The target is an 8-oxo-dGTP diphosphatase from Bacteroidota: MKHYKVVAAVIEHEGAVLCTQKGEHNYPYLSYKYEFPGGKVEHGERDEDALIREIDEELALCIRVNRKIAVVNHQYPDFMITLTAFHCNSTSREVTLVEHLHAVWLPKEKLKTLAWAAADQPILQYL

The starting design is a minibinder of 70 residues: DRLEIARAYARAFEEDGVAGLSAFRRRFLRENGATAETIRVYRLMRRAARRYRESRNGLSFFFYVLRSFQ

A model of the two together, with the target as the first chain:
């Protein structure tokens, strides 16, 4: 079974957190779910650098990575994931949806109203 | 024109490295809008950069851009 090491960015700007919605996915349990954006760490790449790269590539958004806030180990039916979440700030809320279906900036108390991917759900308790 | 875009993208790498690639992609989206075609080209640019980072065979970045744009 494949095991992915993934970083995720909890991006805050002026009290709101960026929430991104996946589009249709080959794995139905990920389709249209909300996630904290991020991606796989490449060989030899530092976690923080992977985040900066992935957020730039996926959203055209510049971020500053502050600190690690959670590590989630999750087994999906088809793969395992270790998701490391970092608190980040951005200087803007302007995003370009290169990969995601939708994006919304929500205050922390409204995050639980979204349908989160299973691996992302535990991150909410640290916010 | 995709060839002209490929040349400009490779030039951005030659001038400013990875930062040049990011700046080029952001400007490309800003100037052309987030249409289906511009997003497709953006993804090709992103893939070329990733493949270049993964490769250790000494080929130029421009080679990876051309190959990605096919």
């Amino acid at each position: 079974m494949k095991h992915y090491k993934v970083v995720a960015a909890v991006i805050e700007h002026e009290g709101a957190v960026l929430c991104t919605q996946k589009g249709e996915h080959n794995y139905p349990y990920l389709s249209y779910k909300y996630e904290f954006p991020g991606g796989k760490v490449e060989h030899g790449e530092r976690d923080e650098d992977a985040l900066i790269r992935e957020i730039d590539e996926e959203l055209a958004l510049c971020i500053r990575v502050n600190r690690k806030i959670a590590v989630v180990n999750h087994q999906y039916p088809d793969f395992m994931i270790t998701l490391t979440a970092f608190h980040c700030n951005s200087t803007s809320r302007e995003v370009t949806l290169v990969e995601h279906l939708h994006a919304v900036w929500l205050p922390k108390e409204k995050l639980k109203t979204l349908a989160w991917a299973a691996a992302d759900q535990p991150i909410l308790q640290y916010l | 024109d995709r060839l002209e875009i490929a040349r400009a993208y490779a030039r951005a790498f030659e001038e400013d490295g990875v930062a040049g690639l990011s700046a080029f992609r952001r400007r490309f989206l800003r100037e052309n809008g987030a249409t289906a075609e511009t997003i497709r080209v953006y993804r090709l640019m992103r893939r070329a950069a990733r493949r270049y980072r993964e490769s250790r065979n000494g080929l130029s970045f421009f080679f990876y851009v051309l190959r990605s744009f096919q």

The site of interest on the target combines the helical residues R53, E54, D56, E57 and E58 with three loop segments: E42 and H43, A60 to C62, and E94 to E99. Every structure and binding effect described here is predicted by computation rather than measured. Substitutions are always in the binder, and each mutant is made from and compared with the baseline, the best design so far.

The first mutant changes R to D at position 25, in helix 2, and R to M at position 50, in helix 3. Against the starting design, its predicted binding is worse. Two positive charges are removed and a negative one is added, but neither design can be placed reliably on the target, so no contact explains the result.

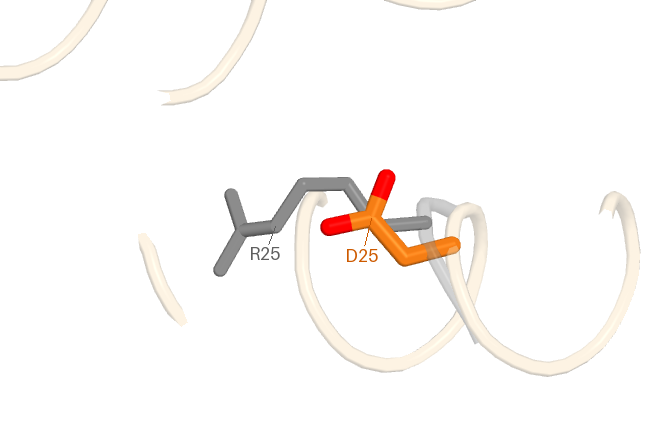
R to D at position 25, with the old binder laid onto the new pose; close-ups show the old side chain in gray, the new in orange and target residues in blue, though none is near enough here. These views use one predicted model apiece and draw its polar contacts as dashes; the text goes by what most predictions agree on, which may be fewer bonds.

With R to Y at position 53, in helix 3, the binder is predicted to hold the target more loosely. A flexible, charged side chain gives way to a neutral aromatic ring. The binding geometry is uncertain both before and after.

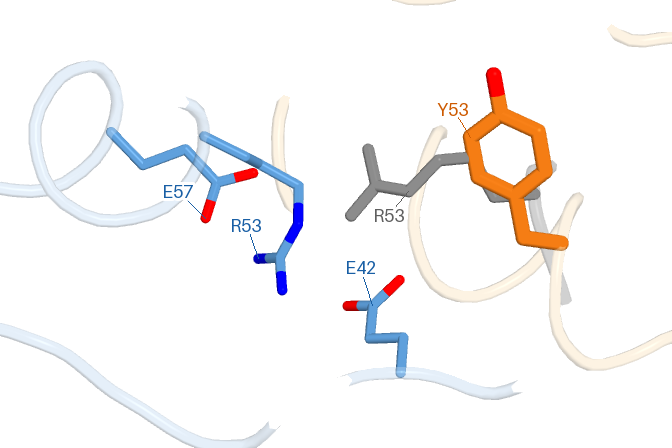
R to Y at binder position 53, with target E42, R53 and E57.

The net result of R to H at position 50 is poorer predicted binding. Histidine is shorter than arginine and mostly uncharged at neutral pH. Either difference could matter, but there is no dependable model of the complex in which to check.

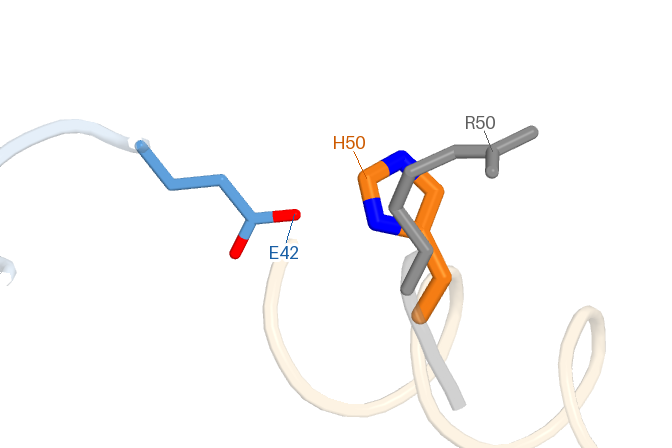
R to H at position 50, with target E42.

The mutant with I to V at position 39, in helix 3, is judged worse than the baseline in predicted binding. Valine keeps the branched, hydrophobic character but has one carbon fewer. No reliable contacts account for the loss.

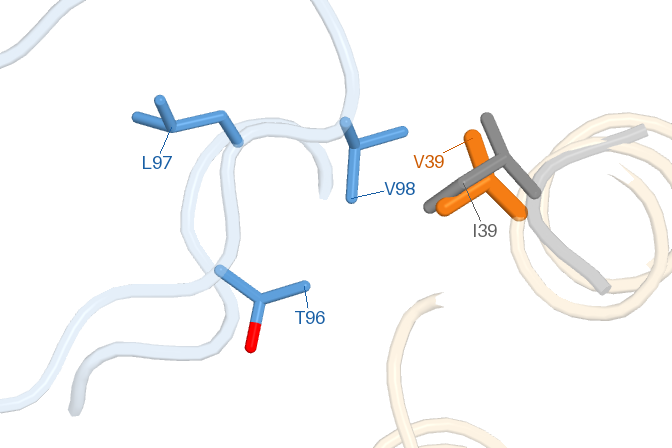
I to V at position 39, with target T96, L97 and V98.

For R to H at position 25, the prediction is looser binding. Like aspartate before it, histidine takes a long, positive side chain from helix 2, this time with no accompanying substitution. The binder's placement remains unresolved.

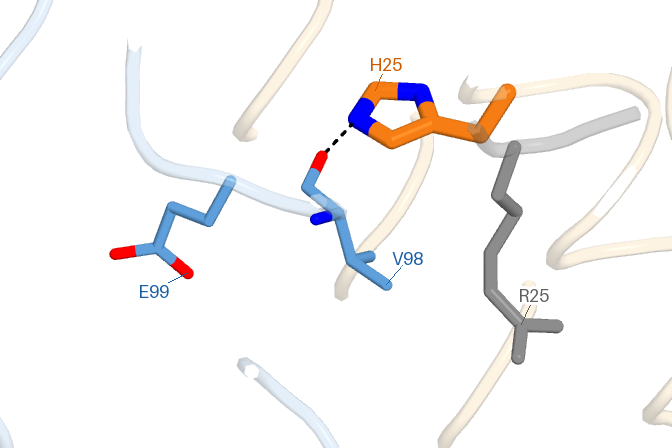
R to H at position 25, with the old binder laid onto the new pose beside target V98 and E99.

Changing L to A at position 29, in helix 2, comes down to poorer predicted binding. Alanine suits a helix but offers much less hydrophobic surface than leucine. These uncertain models cannot show whether that surface meets the target.

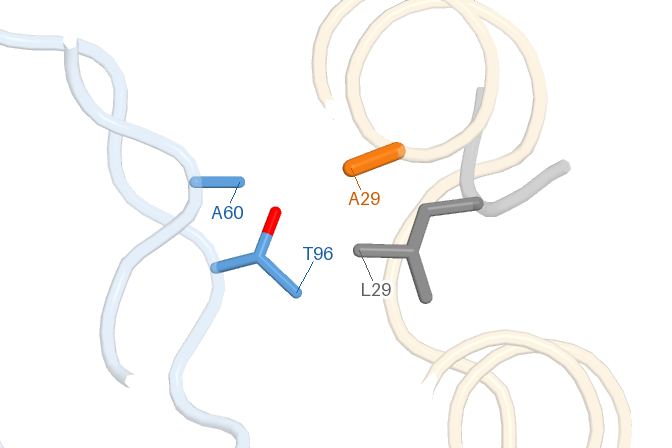
L to A at position 29, with target A60 and T96.

Compared with the baseline, R to D at position 53 gives worse computed binding. The substitution reverses the charge and shortens the side chain, and again no trustworthy arrangement of the two proteins emerges.

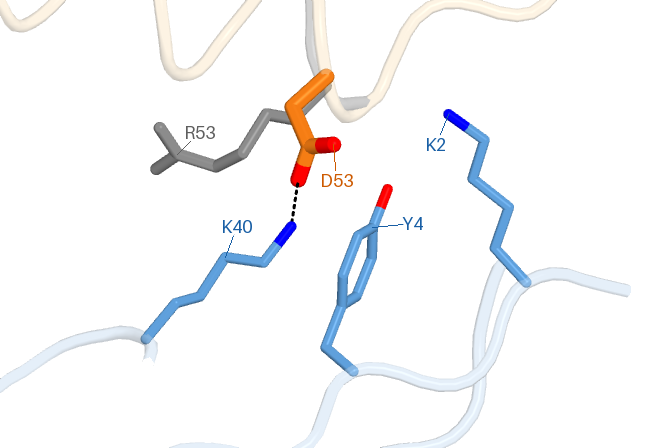
R to D at position 53, with the old binder laid onto the new pose beside target K2, Y4 and K40.

With R to A at position 53, the binder is expected to bind less tightly. There are still no firm contacts to interpret. Since aromatic, acidic and small replacements all fall short, the likely cause is the loss of arginine itself.

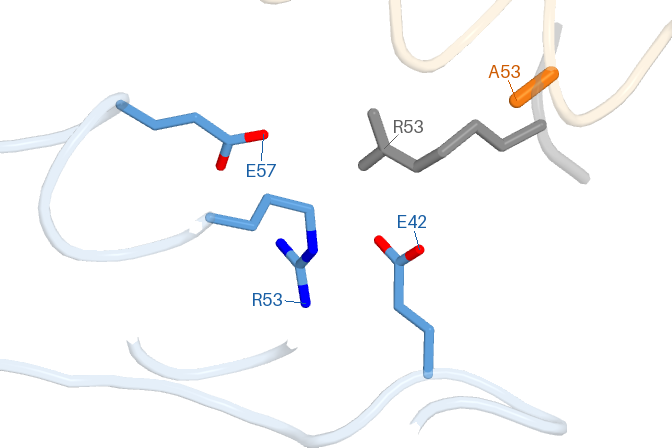
R to A at binder position 53, with target E42, R53 and E57.

The upshot of A to K at position 34, in the loop between helices 2 and 3, is improved predicted binding. Where the alanine design has no settled placement, this mutant sits on the target with confidence. K34 forms a salt bridge with target E94, hydrogen bonds to the backbone of V95, and both hydrogen bonds to T96 and rests against it. Lysine plausibly suits this target loop because its hydrocarbon stem supplies packing while its charged tip reaches partners that alanine cannot. This mutant becomes the baseline.

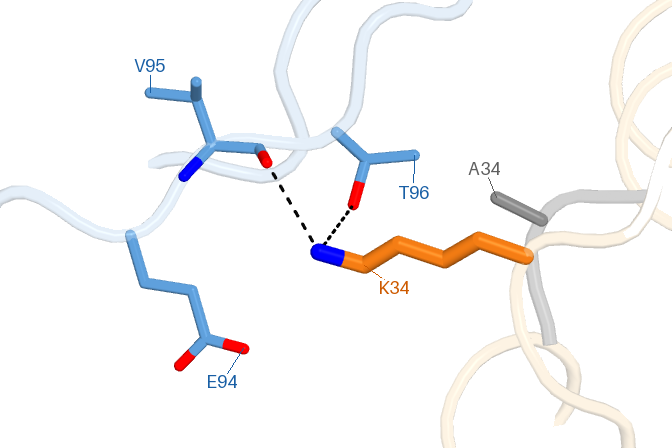
A to K at position 34, with target E94, V95 and T96.

Set against this new baseline, R to K at position 25 is worse in predicted binding. R25 makes a salt bridge with target D56, whereas the lysine mutant has no well-defined position on the target. Positive charge alone therefore seems insufficient. Arginine's longer reach and flat guanidinium group, which can donate two hydrogen bonds to a carboxylate, may be what counts.

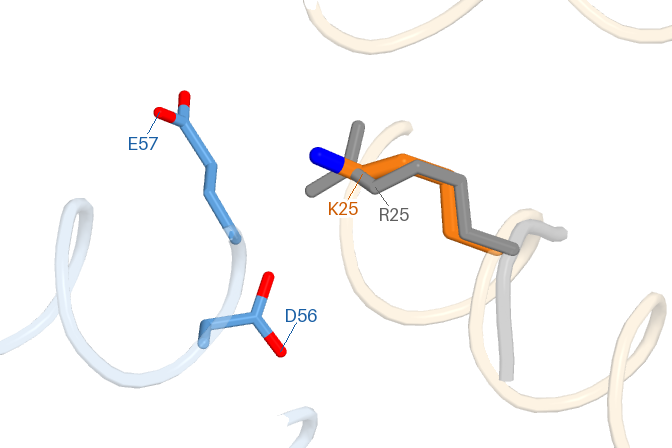
R to K at position 25, with target D56 and E57.

For R to G at position 25, the modelled binding is looser. Glycine has no side chain to pair with target D56, and the complex becomes uncertain. Glycine also tends to destabilize helices, but the simplest reading of all the replacements here is that none reproduces arginine's interaction.

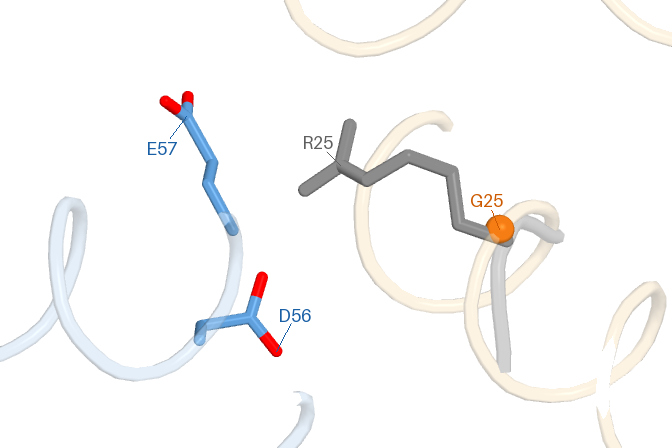
R to G at position 25, with the mutant laid onto the earlier design's pose beside target D56 and E57.

R to Y at position 53, now made alongside K34, results in far poorer predicted binding. In the baseline, binder R53 forms salt bridges with target E42 and E57, despite lying near the like charge of the target's own R53. Tyrosine can form neither bridge, and the mutant loses its clear placement. The attraction to two glutamates apparently outweighs the nearby repulsion.

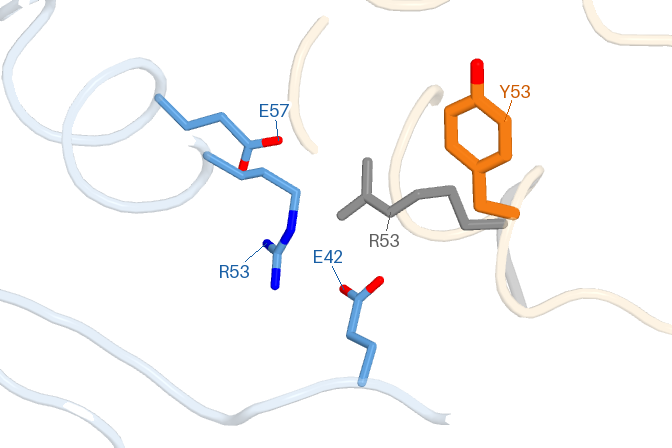
R to Y at binder position 53, with the mutant laid onto the earlier design's pose beside target E42, R53 and E57.

The mutant with S to D at position 22, in helix 2, is computed to bind far worse than the baseline. S22 hydrogen bonds to target D56, while the mutant yields no dependable interface. Replacing a hydroxyl donor with a carboxylate probably both removes that bond and sets two negative charges against each other.

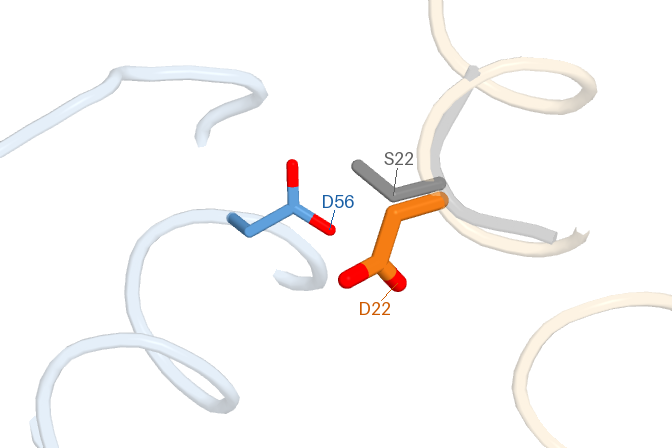
S to D at position 22, with the mutant laid onto the earlier design's pose beside target D56.

With L to Y at position 29 and R to Q at position 46 together, the binder is predicted to bind far more loosely. In the baseline, L29 lies against target T96. R46, in helix 3, forms salt bridges with target E54, E57, E58 and E99 and also packs against E57. The mutant cannot be positioned with confidence. Neutral glutamine looks a poor match for this acidic cluster, but the bulkier tyrosine may also fit badly, and the two effects cannot be separated.

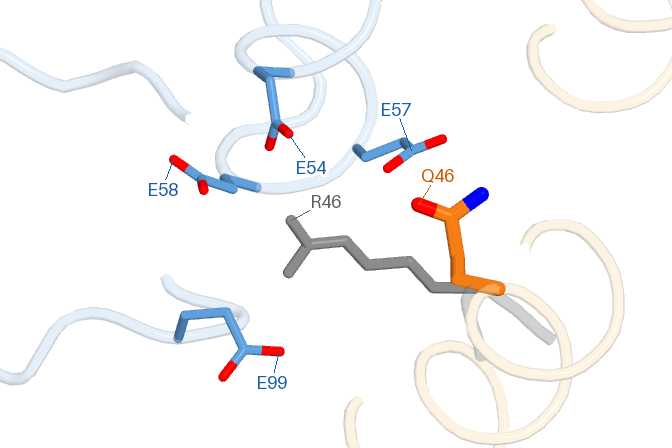
R to Q at position 46, with the mutant laid onto the earlier design's pose beside target E54, E57, E58 and E99.

The net effect of R to L at position 26, in helix 2, is poorer predicted binding. R26 pairs with the charge of target D56 and leans against A60, and with leucine the binding geometry is in doubt. Leucine could in principle supply packing but not a salt bridge, which suggests that hydrophobic contact alone is inadequate here.

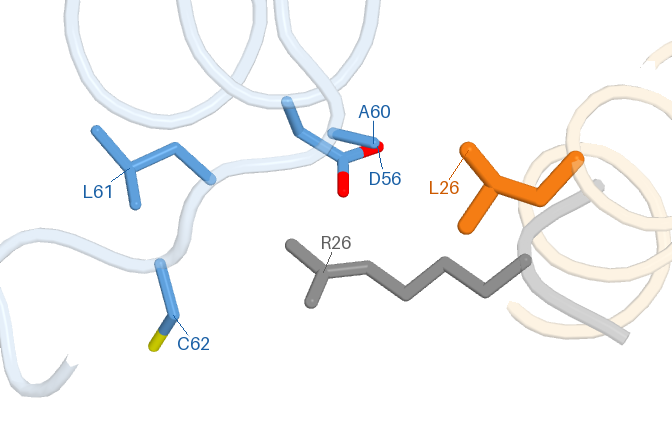
R to L at position 26, with target D56, A60, L61 and C62.

Relative to the baseline, R to H at position 53 is judged far worse in modelled binding. The salt bridges to target E42 and E57 give way to an unresolved interface. Histidine is probably too short and too weakly charged to span both glutamates, consistent with the preference for arginine over every other residue tried here.

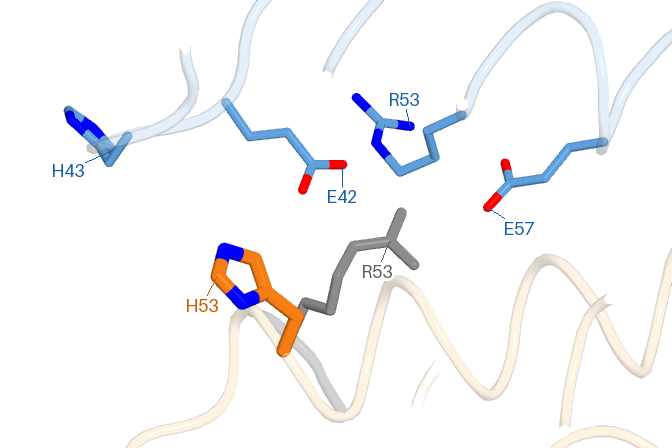
R to H at binder position 53, with the mutant laid onto the earlier design's pose beside target E42, H43, R53 and E57.

For V to S at position 18 combined with E to N at position 54, the prediction is tighter binding. Position 18, in helix 2, makes no consistent contact with the target as either residue. In helix 3, binder E54 has no steady partner, and N54 only grazes target E42. Elsewhere, binder R26 gains packing against target L61. Removing a negative charge near E42 may ease repulsion, although neither substitution is tested alone. Both are carried into the baseline.

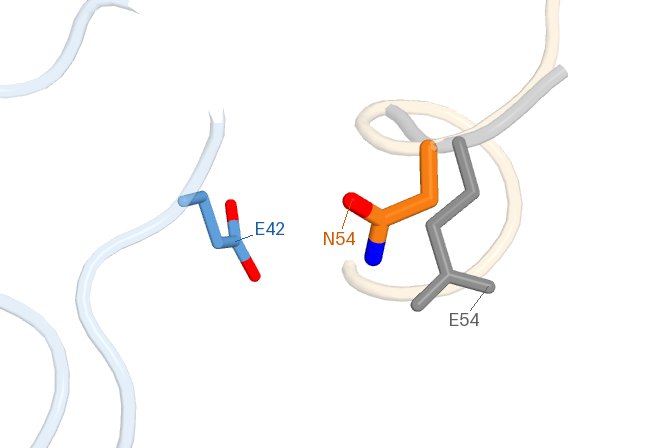
E to N at binder position 54, with target E42.

The outcome of R to D at position 47, in helix 3, is greatly improved predicted binding. Neither residue makes a lasting contact with the target, so direct contacts do not explain the gain. The changes lie elsewhere: binder R50 acquires a salt bridge with target E58, while binder K34 loses its hydrogen bond to target T96. One possibility is that D47, about a helical turn from binder R43 and R50, relieves repulsion among the arginines and helps to orient them. The substitution is kept.

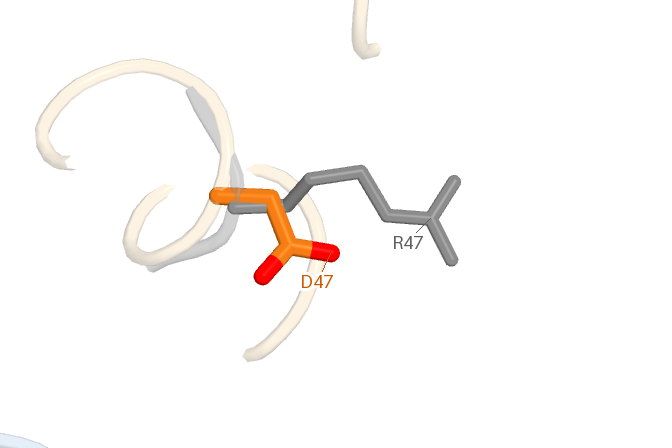
R to D at position 47, with no target residue near enough to be drawn.

The best design overall thus carries V to S at position 18, A to K at 34, R to D at 47 and E to N at 54. It has a confidently modelled interface and is predicted to bind far better than the starting design.

Its sequence is: DRLEIARAYARAFEEDGSAGLSAFRRRFLRENGKTAETIRVYRLMRDAARRYRNSRNGLSFFFYVLRSFQ

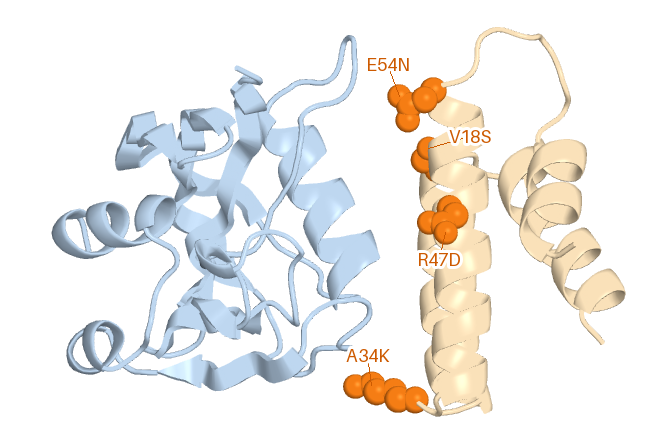
The whole final complex, with the target in pale blue, the binder in pale orange and the side chains that differ from the start as orange spheres.

For this largely acidic site, the predictions favor long, positive side chains presented by two helices and the loop between them. On helix 2, they favor a small hydrogen bond donor at position 22 and arginines at 25 and 26, all directed at target D56. R26 also packs along target A60 to C62 and hydrogen bonds to the backbone of L61. The hydrophobic L29 covers target T96, and lysine at position 34 engages the target loop from E94 to T96.

On helix 3, a row of arginines meets the target's glutamates: R43 pairs with E99, R46 with E58 and E99, R50 with E57 and E58, and R53 with E42 and E57. Binder R43 and the aromatic Y42 both pack against target V98 and hydrogen bond to the target backbone. In the final model, the neutral amide of binder N54 hydrogen bonds to target E42.

The predictions disfavor an acidic residue at position 22, facing target D56, and the replacement of interface arginines, even by lysine at position 25. They do not simply reward positive charge, since aspartate is preferred to arginine at position 47, which has no steady contact with the target. What they favor is positive charge placed where it can reach a target carboxylate.